Designing a minibinder against an isoprenyl transferase

A tryptophan sat in a loop of the target, an isoprenyl transferase from Actinomycetota, with a leucine, an alanine and a tyrosine close by. This largely nonpolar patch formed part of a broader site, across which an 88-residue minibinder laid two helices. All structures and binding effects described here were predicted by computation, and none was measured.

Target sequence: MSQIPRHIALIMDGNGRWAQERGLERTKGHEAGERALWDVVLASLNLGIRYLSAFAFSTENWARPEPEVEFLLGFNRDLLRQRRDGLNERGVRIRRIGRRENVPDDLLQEFDRAEELTAGNDRMDLLVCFNYGGRAELEDAAKTGSIPDNLYAPDVPDVDLLIRTSGEKRISNFLLWQSAYAELYFTETLWPDFGAEALEEAVEDYGRRQRRFGGLT

Starting binder: MSEEFSEEDSEENLEKLEELEEEMEKAKKESRKKHREMMEAHIELVEAGVDNPEKWEEFLEKLDEYMEAHEKYQEAFAEWFQFRNKIQ

A model of the two together, with the target as the first chain:
Amino acid sequence: MSQIPRHIALIMDGNGRWAQERGLERTKGHEAGERALWDVVLASLNLGIRYLSAFAFSTENWARPEPEVEFLLGFNRDLLRQRRDGLNERGVRIRRIGRRENVPDDLLQEFDRAEELTAGNDRMDLLVCFNYGGRAELEDAAKTGSIPDNLYAPDVPDVDLLIRTSGEKRISNFLLWQSAYAELYFTETLWPDFGAEALEEAVEDYGRRQRRFGGLT
Amino acid sequence: MSEEFSEEDSEENLEKLEELEEEMEKAKKESRKKHREMMEAHIELVEAGVDNPEKWEEFLEKLDEYMEAHEKYQEAFAEWFQFRNKIQ
């Protein structure tokens, strides 16, 4: 019986490059990346993953060109509308992690609706890290009191496996507290090409490192 | 001749893998050390009061040091991980 991670975190990189390599608009890369995320959510449910964190929009992404920012905001709003009922039927609890400032009211309302609709579900938590920065989370928590008690979602366990796609070897500002001891998985695969089989391979690699016990030594 | 080259290539790969692992483990230890120092600064901040400006500055300094050390660990891990996968 292979050990599986309880909490997987995803840095879904490479949508733009995927589209560029194909001569497509960048928006097509984001659409393909959404389908990949859906496949990964379904695969995570089948594997028994209890927490799945997705880095959807960072606090640094506000610096991108305004048309791209506006597209991403609308895209996430429409995606929530499209997917929330299907996630609810599958027992997924949807949660937004991040700051609310600067996020348009209509998008916050869609997140709030998705959270309310799915609040009673306990098969898997899908943490949509939107307007999220790890440094910002620690600063916000530390100003309030003890950090672990004041994280945006203090009930969520630490990350067991952090996956980054697109050949990037640096971490963005993602889940600094929660991923301090996570097993790392880097792949050259661009996010739109990262599907259920790729997730299963990452989980198997994680299991091999845990079975060895000395894989950490 | 070809067997000698194959053995030398395998020995070179094993030596490089070990070197990358040592660099990764060293960076990991430094990241863990900076994490603990950040935790200590946080505890001192909570004890002094979260509005204490000197303790707040000390916490932010340790947070920055942790972020830098952790990034270096992740880069070293990625080099080890990529090489391991290449030679298996």
């Amino acid at each position: 019986m292979s050990q599986i991670p309880r909490h997987i975190a995803l840095i879904m990189d490479g949508n733009g490059r995927w589209a560029q390599e194909r001569g497509l608009e960048r928006t097509k890369g984001h659409e393909a990346g959404e389908r990949a995320l859906w496949d990964v959510v379904l695969a995570s449910l089948n594997l028994g993953i209890r927490y799945l964190s997705a880095f959807a929009f960072s606090t640094e992404n506000w610096a991108r060109p305004e048309p791209e920012v506006e597209f991403l905001l609308g895209f996430n709003r429409d995606l929530l509308r499209q997917r929330r009922d299907g996630l609810n039927e599958r027992g997924v609890r949807i949660r937004r992690i991040g700051r609310r400032e600067n996020v348009p009211d209509d998008l916050l309302q869609e997140f709030d609706r998705a959270e309310e609709l799915t609040a009673g579900n306990d098969r898997m938590d899908l943490l949509v890290c939107f307007n999220y920065g790890g440094r910002a989370e620690l600063e916000d928590a530390a100003k309030t009191g003890s950090i672990p008690d004041n994280l945006y979602a203090p009930d969520v366990p630490d990350v067991d496996l952090l996956i980054r796609t697109s050949g990037e070897k640096r971490i963005s500002n993602f889940l600094l507290w929660q991923s301090a001891y996570a097993e790392l998985y880097f792949t050259e695969t661009l996010w739109p090409d990262f599907g259920a089989e790729a997730l299963e391979e990452a989980v198997e690699d994680y299991g091999r490192r845990q079975r060895r016990f000395g894989g950490l030594t | 001749m070809s067997e000698e080259f194959s053995e030398e290539d395998s020995e070179e790969n094993l030596e490089k893998l070990e070197e990358l692992e040592e660099e990764m483990e060293k960076a990991k230890k430094e990241s863990r050390k900076k994490h603990r120092e950040m935790m200590e600064a946080h505890i001192e901040l909570v004890e002094a009061g979260v509005d204490n400006p000197e303790k707040w500055e000390e916490f932010l300094e340790k947070l920055d040091e942790y972020m830098e050390a952790h990034e270096k660990y992740q880069e070293a891990f990625a080099e080890w991980f990529q090489f391991r996968n290449k030679i298996q």

The binder's first helix met that tryptophan, target W177, and reached the loop around target I147. Its second helix ran from the target helix bearing R135 and A142 to the strand bearing L184 and F186. Each variant made one edit to the incumbent, the best design up to that point. In what follows, residues numbered up to 88 are the binder's, and those above 100 are the target's.

1. H42→R replaced a first-helix histidine that lay against target A142, S146 and I147 and hydrogen-bonded to the I147 backbone. Modelled against the target, the variant showed a large loss in affinity, and the starting design remained the incumbent. The binder could not be placed reliably, so the arginine's contacts were unknown. A long, charged side chain may have been too much for a spot so close to the target's main chain.

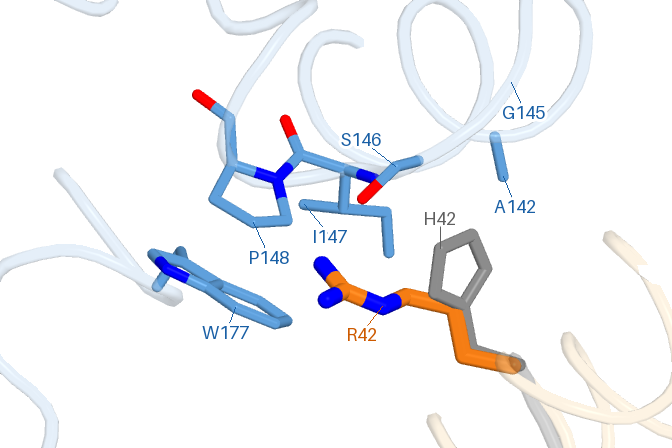
H42→R laid onto the earlier design's pose, with the old side chain gray, the new one orange and target residues, including A142, S146 and I147, blue. The close-ups each come from a single predicted structure, whose polar contacts are dashed; some don't hold up in repeat predictions, and the text doesn't count them.

2. L60→N changed a second-helix leucine that only grazed target R135 and E139. Predicted affinity diminished versus the incumbent, and the edit was dropped. Asparagine grazed the same pair, and binder Y66 gained a hydrogen bond to the target L176 backbone, so the contacts did not explain the loss. Asparagine is polar and a poor helix former, which may have unsettled the binder's own packing.

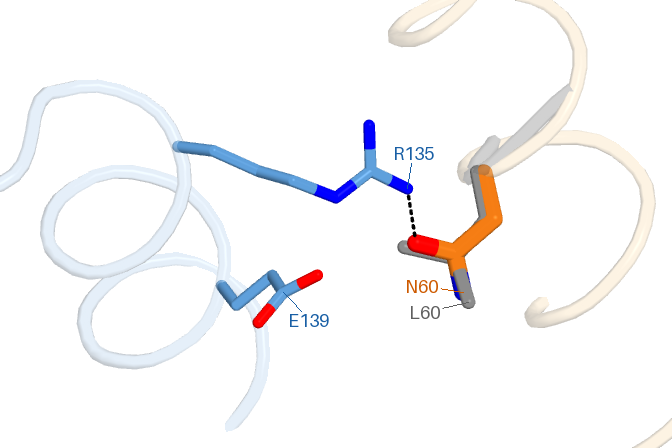
L60→N beside target R135 and E139.

3. E79→Q removed the charge from a second-helix glutamate that brushed target K169. Introducing it brought no real shift in computed binding, and the incumbent stayed. The glutamine had no lasting contact with the target. Elsewhere, binder Y66 gained its bond to the L176 backbone while binder Q74 lost one to the I171 backbone. Any attraction between the glutamate and the lysine had probably been worth little.

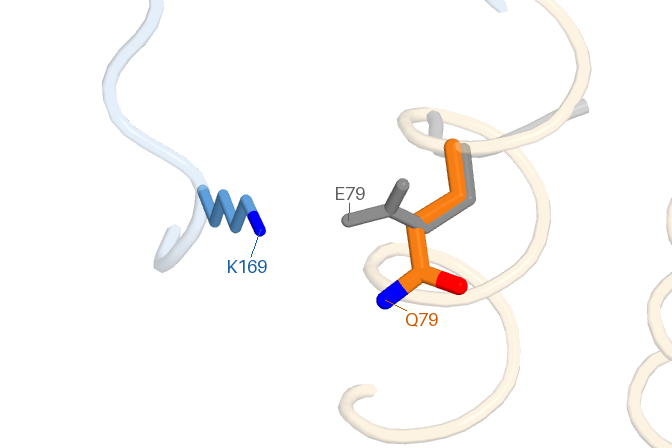
E79→Q with target K169.

4. E21→K reversed the charge of a first-helix residue that had no persistent target contact. The variant showed essentially no change in predicted affinity and was set aside. Lysine also stayed clear of the target, the likely reason it mattered so little. Several contacts came and went elsewhere, including a new one between binder M38 and target L138, a reminder that small rearrangements in a model need not alter the outcome.

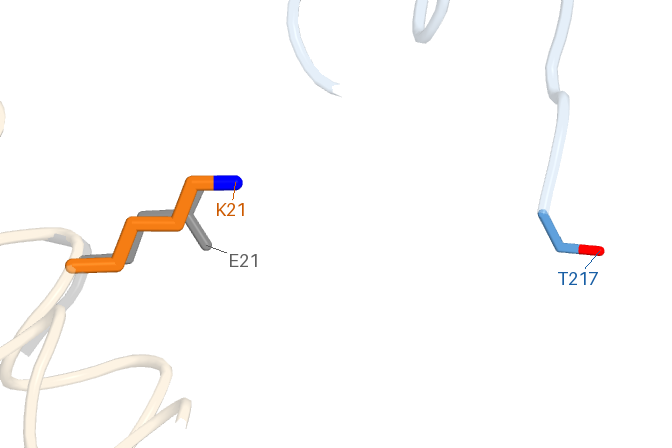
E21→K, with target T217 drawn.

5. L60→I exchanged the leucine at the fringe of target R135 and E139 for its isomer. Predicted affinity was retained from the incumbent, which kept its place. Isoleucine settled more firmly against E139, to no evident benefit. Taken with the asparagine variant, this suggested that position 60 needed hydrophobic character more than a particular branching pattern.

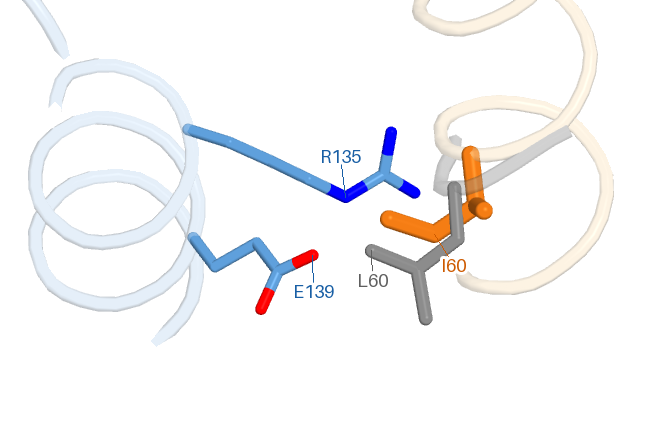
L60→I next to target R135 and E139.

6. M67→W put a bulky ring system in place of a second-helix methionine that rested on target L176. What followed was a decline in modelled binding, so methionine stayed. Tryptophan reached target R135 and N173 as well as L176, and binder Y66 gained packing and a backbone hydrogen bond with L176. The wider contact did not account for the result. Perhaps a rigid indole fitted with strain where a flexible chain could adapt.

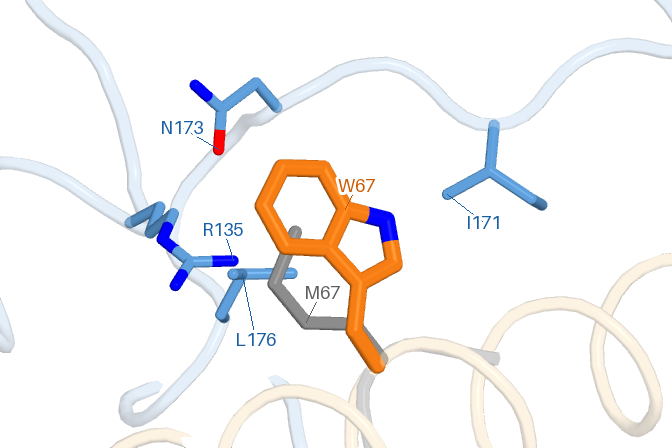
M67→W among target R135, I171, N173 and L176.

7. H35→F altered a first-helix histidine that sat against target A180. Assessed against the target, the variant gave a gain in predicted affinity and became the incumbent. Phenylalanine kept A180 and added target W177 and Y181, and a nonpolar ring probably suited this aromatic patch better than a polar imidazole. Other shifts may have contributed: binder R32 and H42 gained hydrogen bonds to the backbones of Y181 and G145, respectively, and M38 met L138. On the second helix, H70, Q74 and A78 gave up contacts.

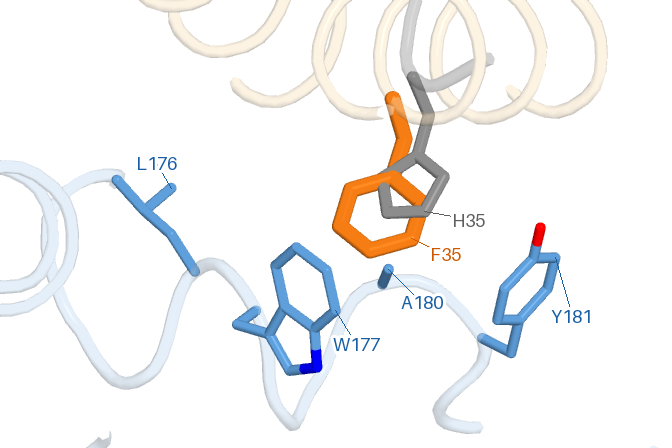
H35→F with target L176, W177, A180 and Y181.

8. H42→N, made with F35 in place, shortened the histidine that now touched target A142 and I147 and hydrogen-bonded to the G145 and I147 backbones. Predicted affinity improved over the incumbent, and the design carrying both F35 and N42 took over. Asparagine preserved those bonds and the packing on I147 but let go of A142, while binder V46 came to rest on G145. A compact amide plausibly satisfied the loop's backbone while letting the helix sit more snugly, which would also fit the poor showing of arginine.

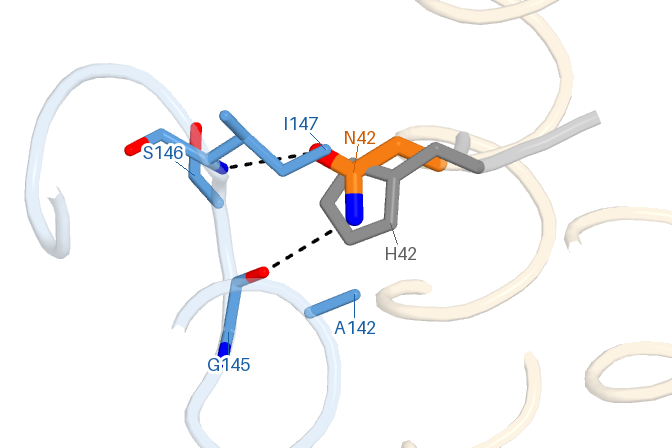
H42→N beside target A142, G145, S146 and I147.

9. F59→W enlarged a second-helix ring that leaned on target A142 and I147. The edit produced no clear shift in computed binding and was not kept. Tryptophan added target L138 and E139, but binder M38 and L63 lost touch with L138, and binder L60 with E139. The larger ring seemed mainly to take over surface that its neighbours had already covered.

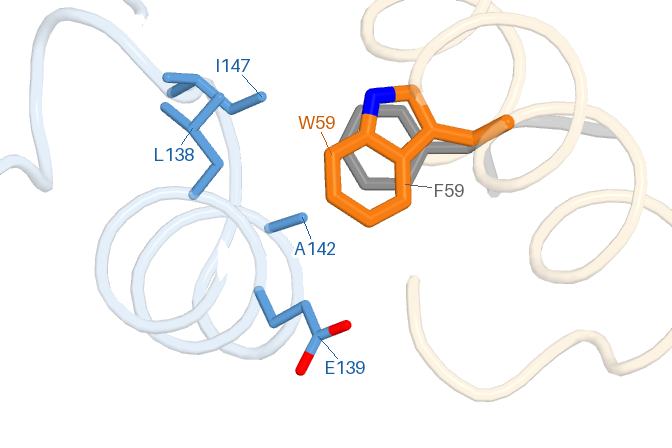
F59→W among target L138, E139, A142 and I147.

10. Q82→L replaced a glutamine, late in the second helix, that hydrogen-bonded to target K169 and E188. In the model, this variant had about the same affinity, leaving the incumbent in place. Leucine lay against target F186 and T187 instead, and binder R84 no longer sat close to the like-charged R209. These changes may have roughly repaid the lost hydrogen bonds.

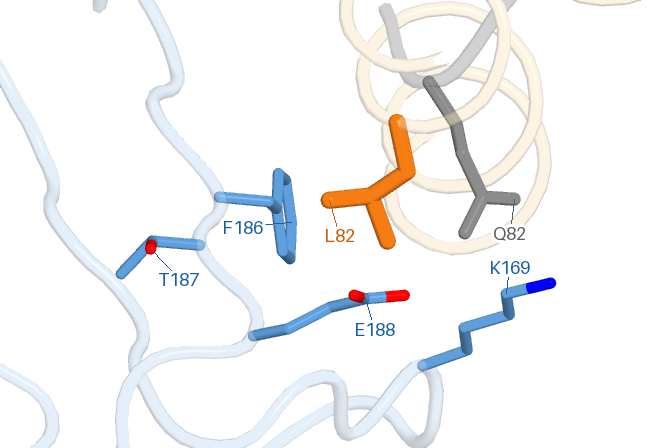
Q82→L with target K169, F186, T187 and E188.

11. R32→H swapped out a first-helix arginine that lay against target Y181. Expected affinity held at the incumbent's level, and arginine was kept. Histidine met the same tyrosine, although binder L63 slipped off target L138. Both side chains have a flat group that can rest on an aromatic ring, which may have mattered more here than a positive charge.

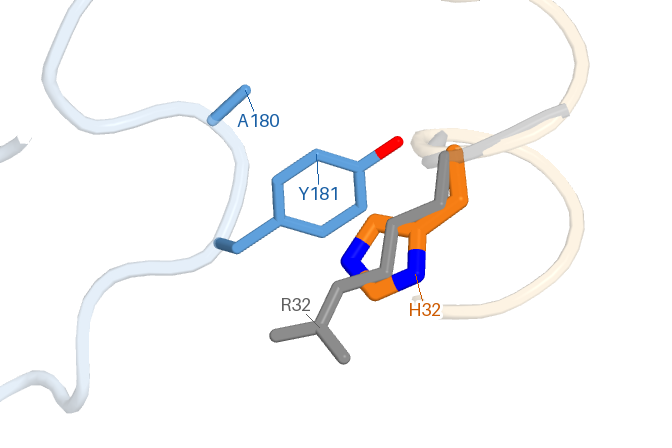
R32→H next to target A180 and Y181.

12. M38→L changed a first-helix methionine that spanned target L138 and W177. With leucine introduced, predicted binding did not appreciably move, and the incumbent stood. The shorter, branched side chain held on to W177 but not L138, which also lost its contact with binder L63. Covering L138 therefore appeared to add little, at least while the tryptophan still had a hydrophobic partner here.

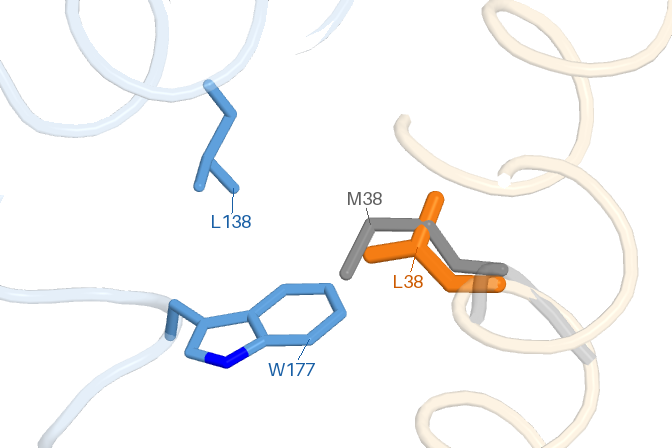
M38→L with target L138 and W177.

13. R84→I removed an arginine near the end of the second helix that formed a salt bridge with target D205 but also sat near the positive R209. The variant registered no real change in computed affinity and was passed over. Isoleucine made no stable contact with the target. An attraction and a repulsion had disappeared together, so they may have cancelled, or both may have been weak.

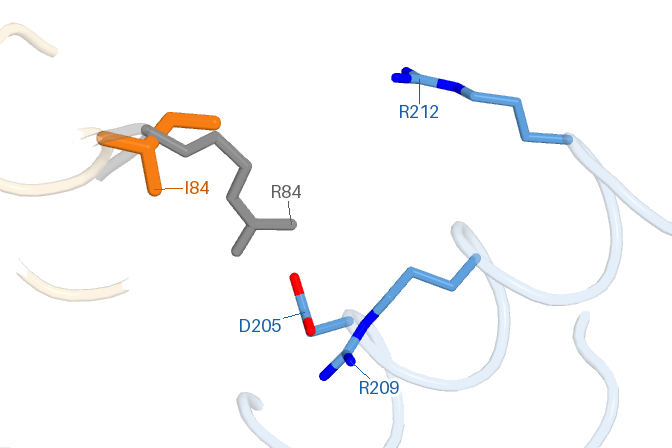
R84→I, with target D205, R209 and R212 drawn.

14. D64→S trimmed a second-helix aspartate that was salt-bridged to target R135. Predicted affinity stayed level with that of the incumbent, which went forward unchanged. Serine hydrogen-bonded to the same arginine. Salt bridges often yield little net energy because the charges must shed water to pair, so a neutral hydroxyl may have been an adequate substitute.

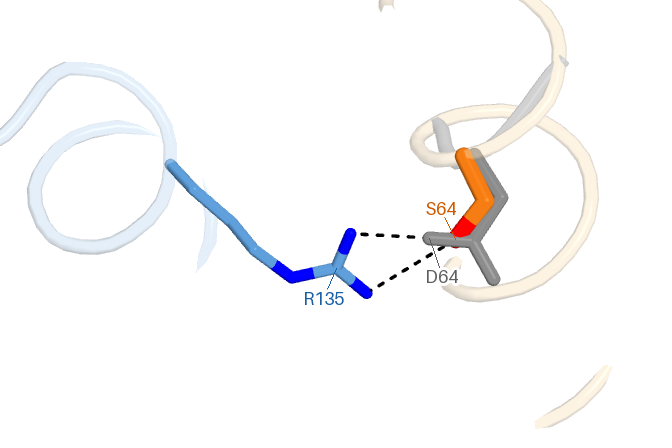
D64→S beside target R135.

15. Y73→F took the hydroxyl off a second-helix tyrosine that rested on L184 in the target's strand. Making the edit left modelled binding much as it was, and tyrosine stayed. Phenylalanine rested on the same leucine, suggesting that the ring supplied the contact and the hydroxyl was dispensable.

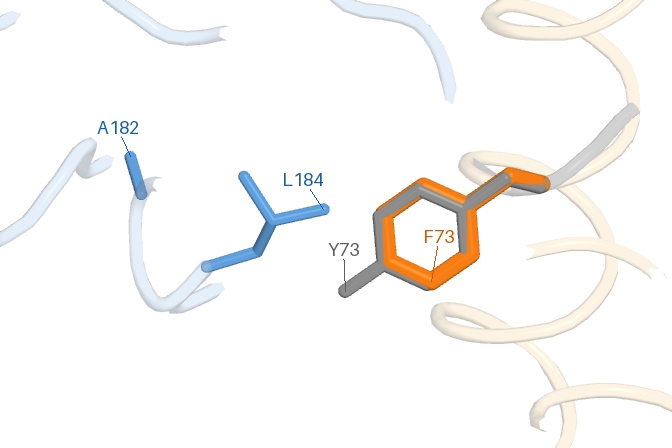
Y73→F with target A182 and L184.

16. R84→F put an aromatic ring in place of the arginine that paired with target D205 near R209. Set against the target, the variant showed no meaningful change in predicted affinity and was not adopted. Like isoleucine, phenylalanine found no steady partner, though binder E71 picked up a contact with target I171. This charged edge of the site apparently offered a hydrophobic side chain little to hold.

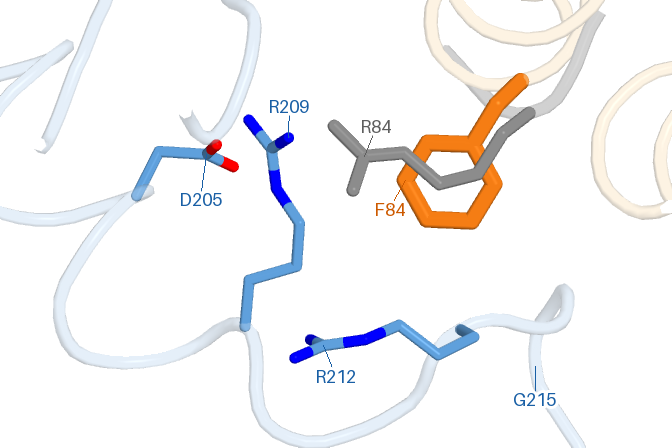
R84→F, with target D205, R209, R212 and G215 drawn.

17. E71→Q neutralized a second-helix glutamate that lay along target R170 and formed a salt bridge with it. Computed affinity was retained, and so was the incumbent. Glutamine only skimmed the arginine. Since the pairing could be lost almost entirely without a penalty, it probably contributed little, much like the bridge at binder position 64.

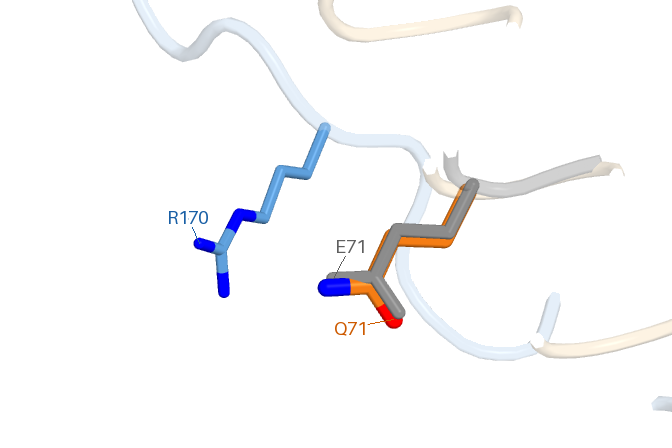
E71→Q next to target R170.

18. E71→F replaced the same glutamate, the partner of target R170, with a nonpolar ring. Introducing it yielded no notable shift in predicted binding, and it was not carried forward. Phenylalanine lay against target R170 and I171, while binder Q74 lost its packing on I171. The ring's new contact may simply have offset what was given up.

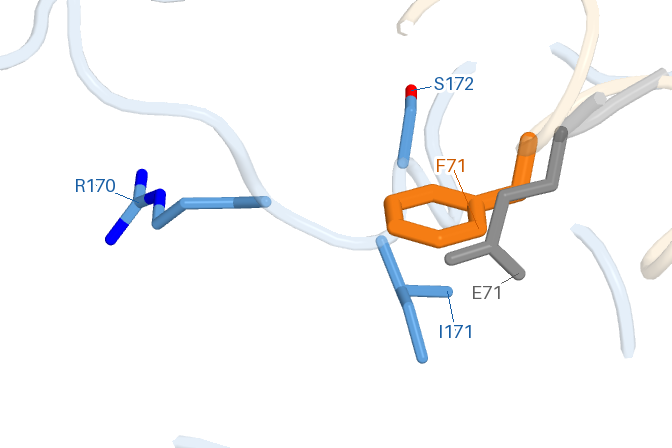
E71→F with target R170, I171 and S172.

The best design overall was variant 8, which combined H35→F with H42→N. It was predicted to bind far better than the starting design, and its interface was modelled with confidence.

Final binder: MSEEFSEEDSEENLEKLEELEEEMEKAKKESRKKFREMMEANIELVEAGVDNPEKWEEFLEKLDEYMEAHEKYQEAFAEWFQFRNKIQ

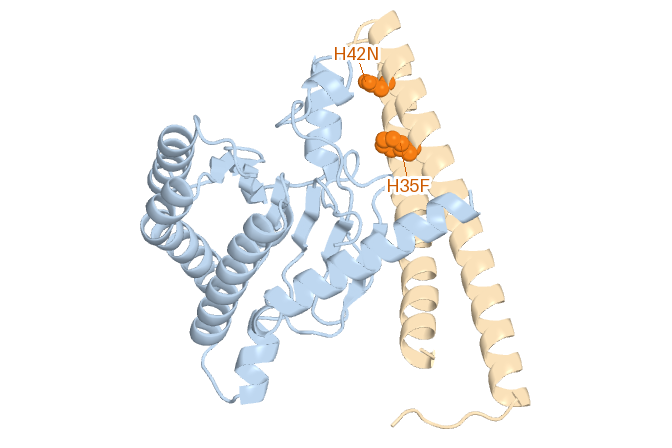
The whole final complex, with the target pale blue, the binder pale orange and the side chains that differ from the start shown as orange spheres.

For this target, the predictions favored a close chemical match at two positions on the binder's first helix. Position 35 did better with a nonpolar aromatic ring against target W177, A180 and Y181. Position 42 did best with a compact polar side chain able to hydrogen-bond to the backbone of target G145 and I147.

Around them, the modelled interface was largely hydrophobic. Binder M38 and M39 covered target W177, while W56, F59, L60 and L63 lined the target helix from R135 to K143. Binder Y66 and M67 met target L176, and Y73, F77 and F81 lay over the strand from L184 to F186. Many of these were never edited, so their importance was inferred from structure alone. Conservative swaps at 38, 59, 60 and 73 were tolerated without predicted gain, and the charged or polar residues at 32, 64, 71, 79, 82 and 84 could each be replaced with little effect.

The predictions disfavored asparagine in place of a hydrophobic residue at 60, tryptophan in place of the flexible methionine at 67 and, most strongly, arginine at 42. Extra bulk and extra contacts were no guarantee of better computed binding. What the models preferred was a nonpolar ring facing the target's aromatic patch and a small amide facing its loop backbone.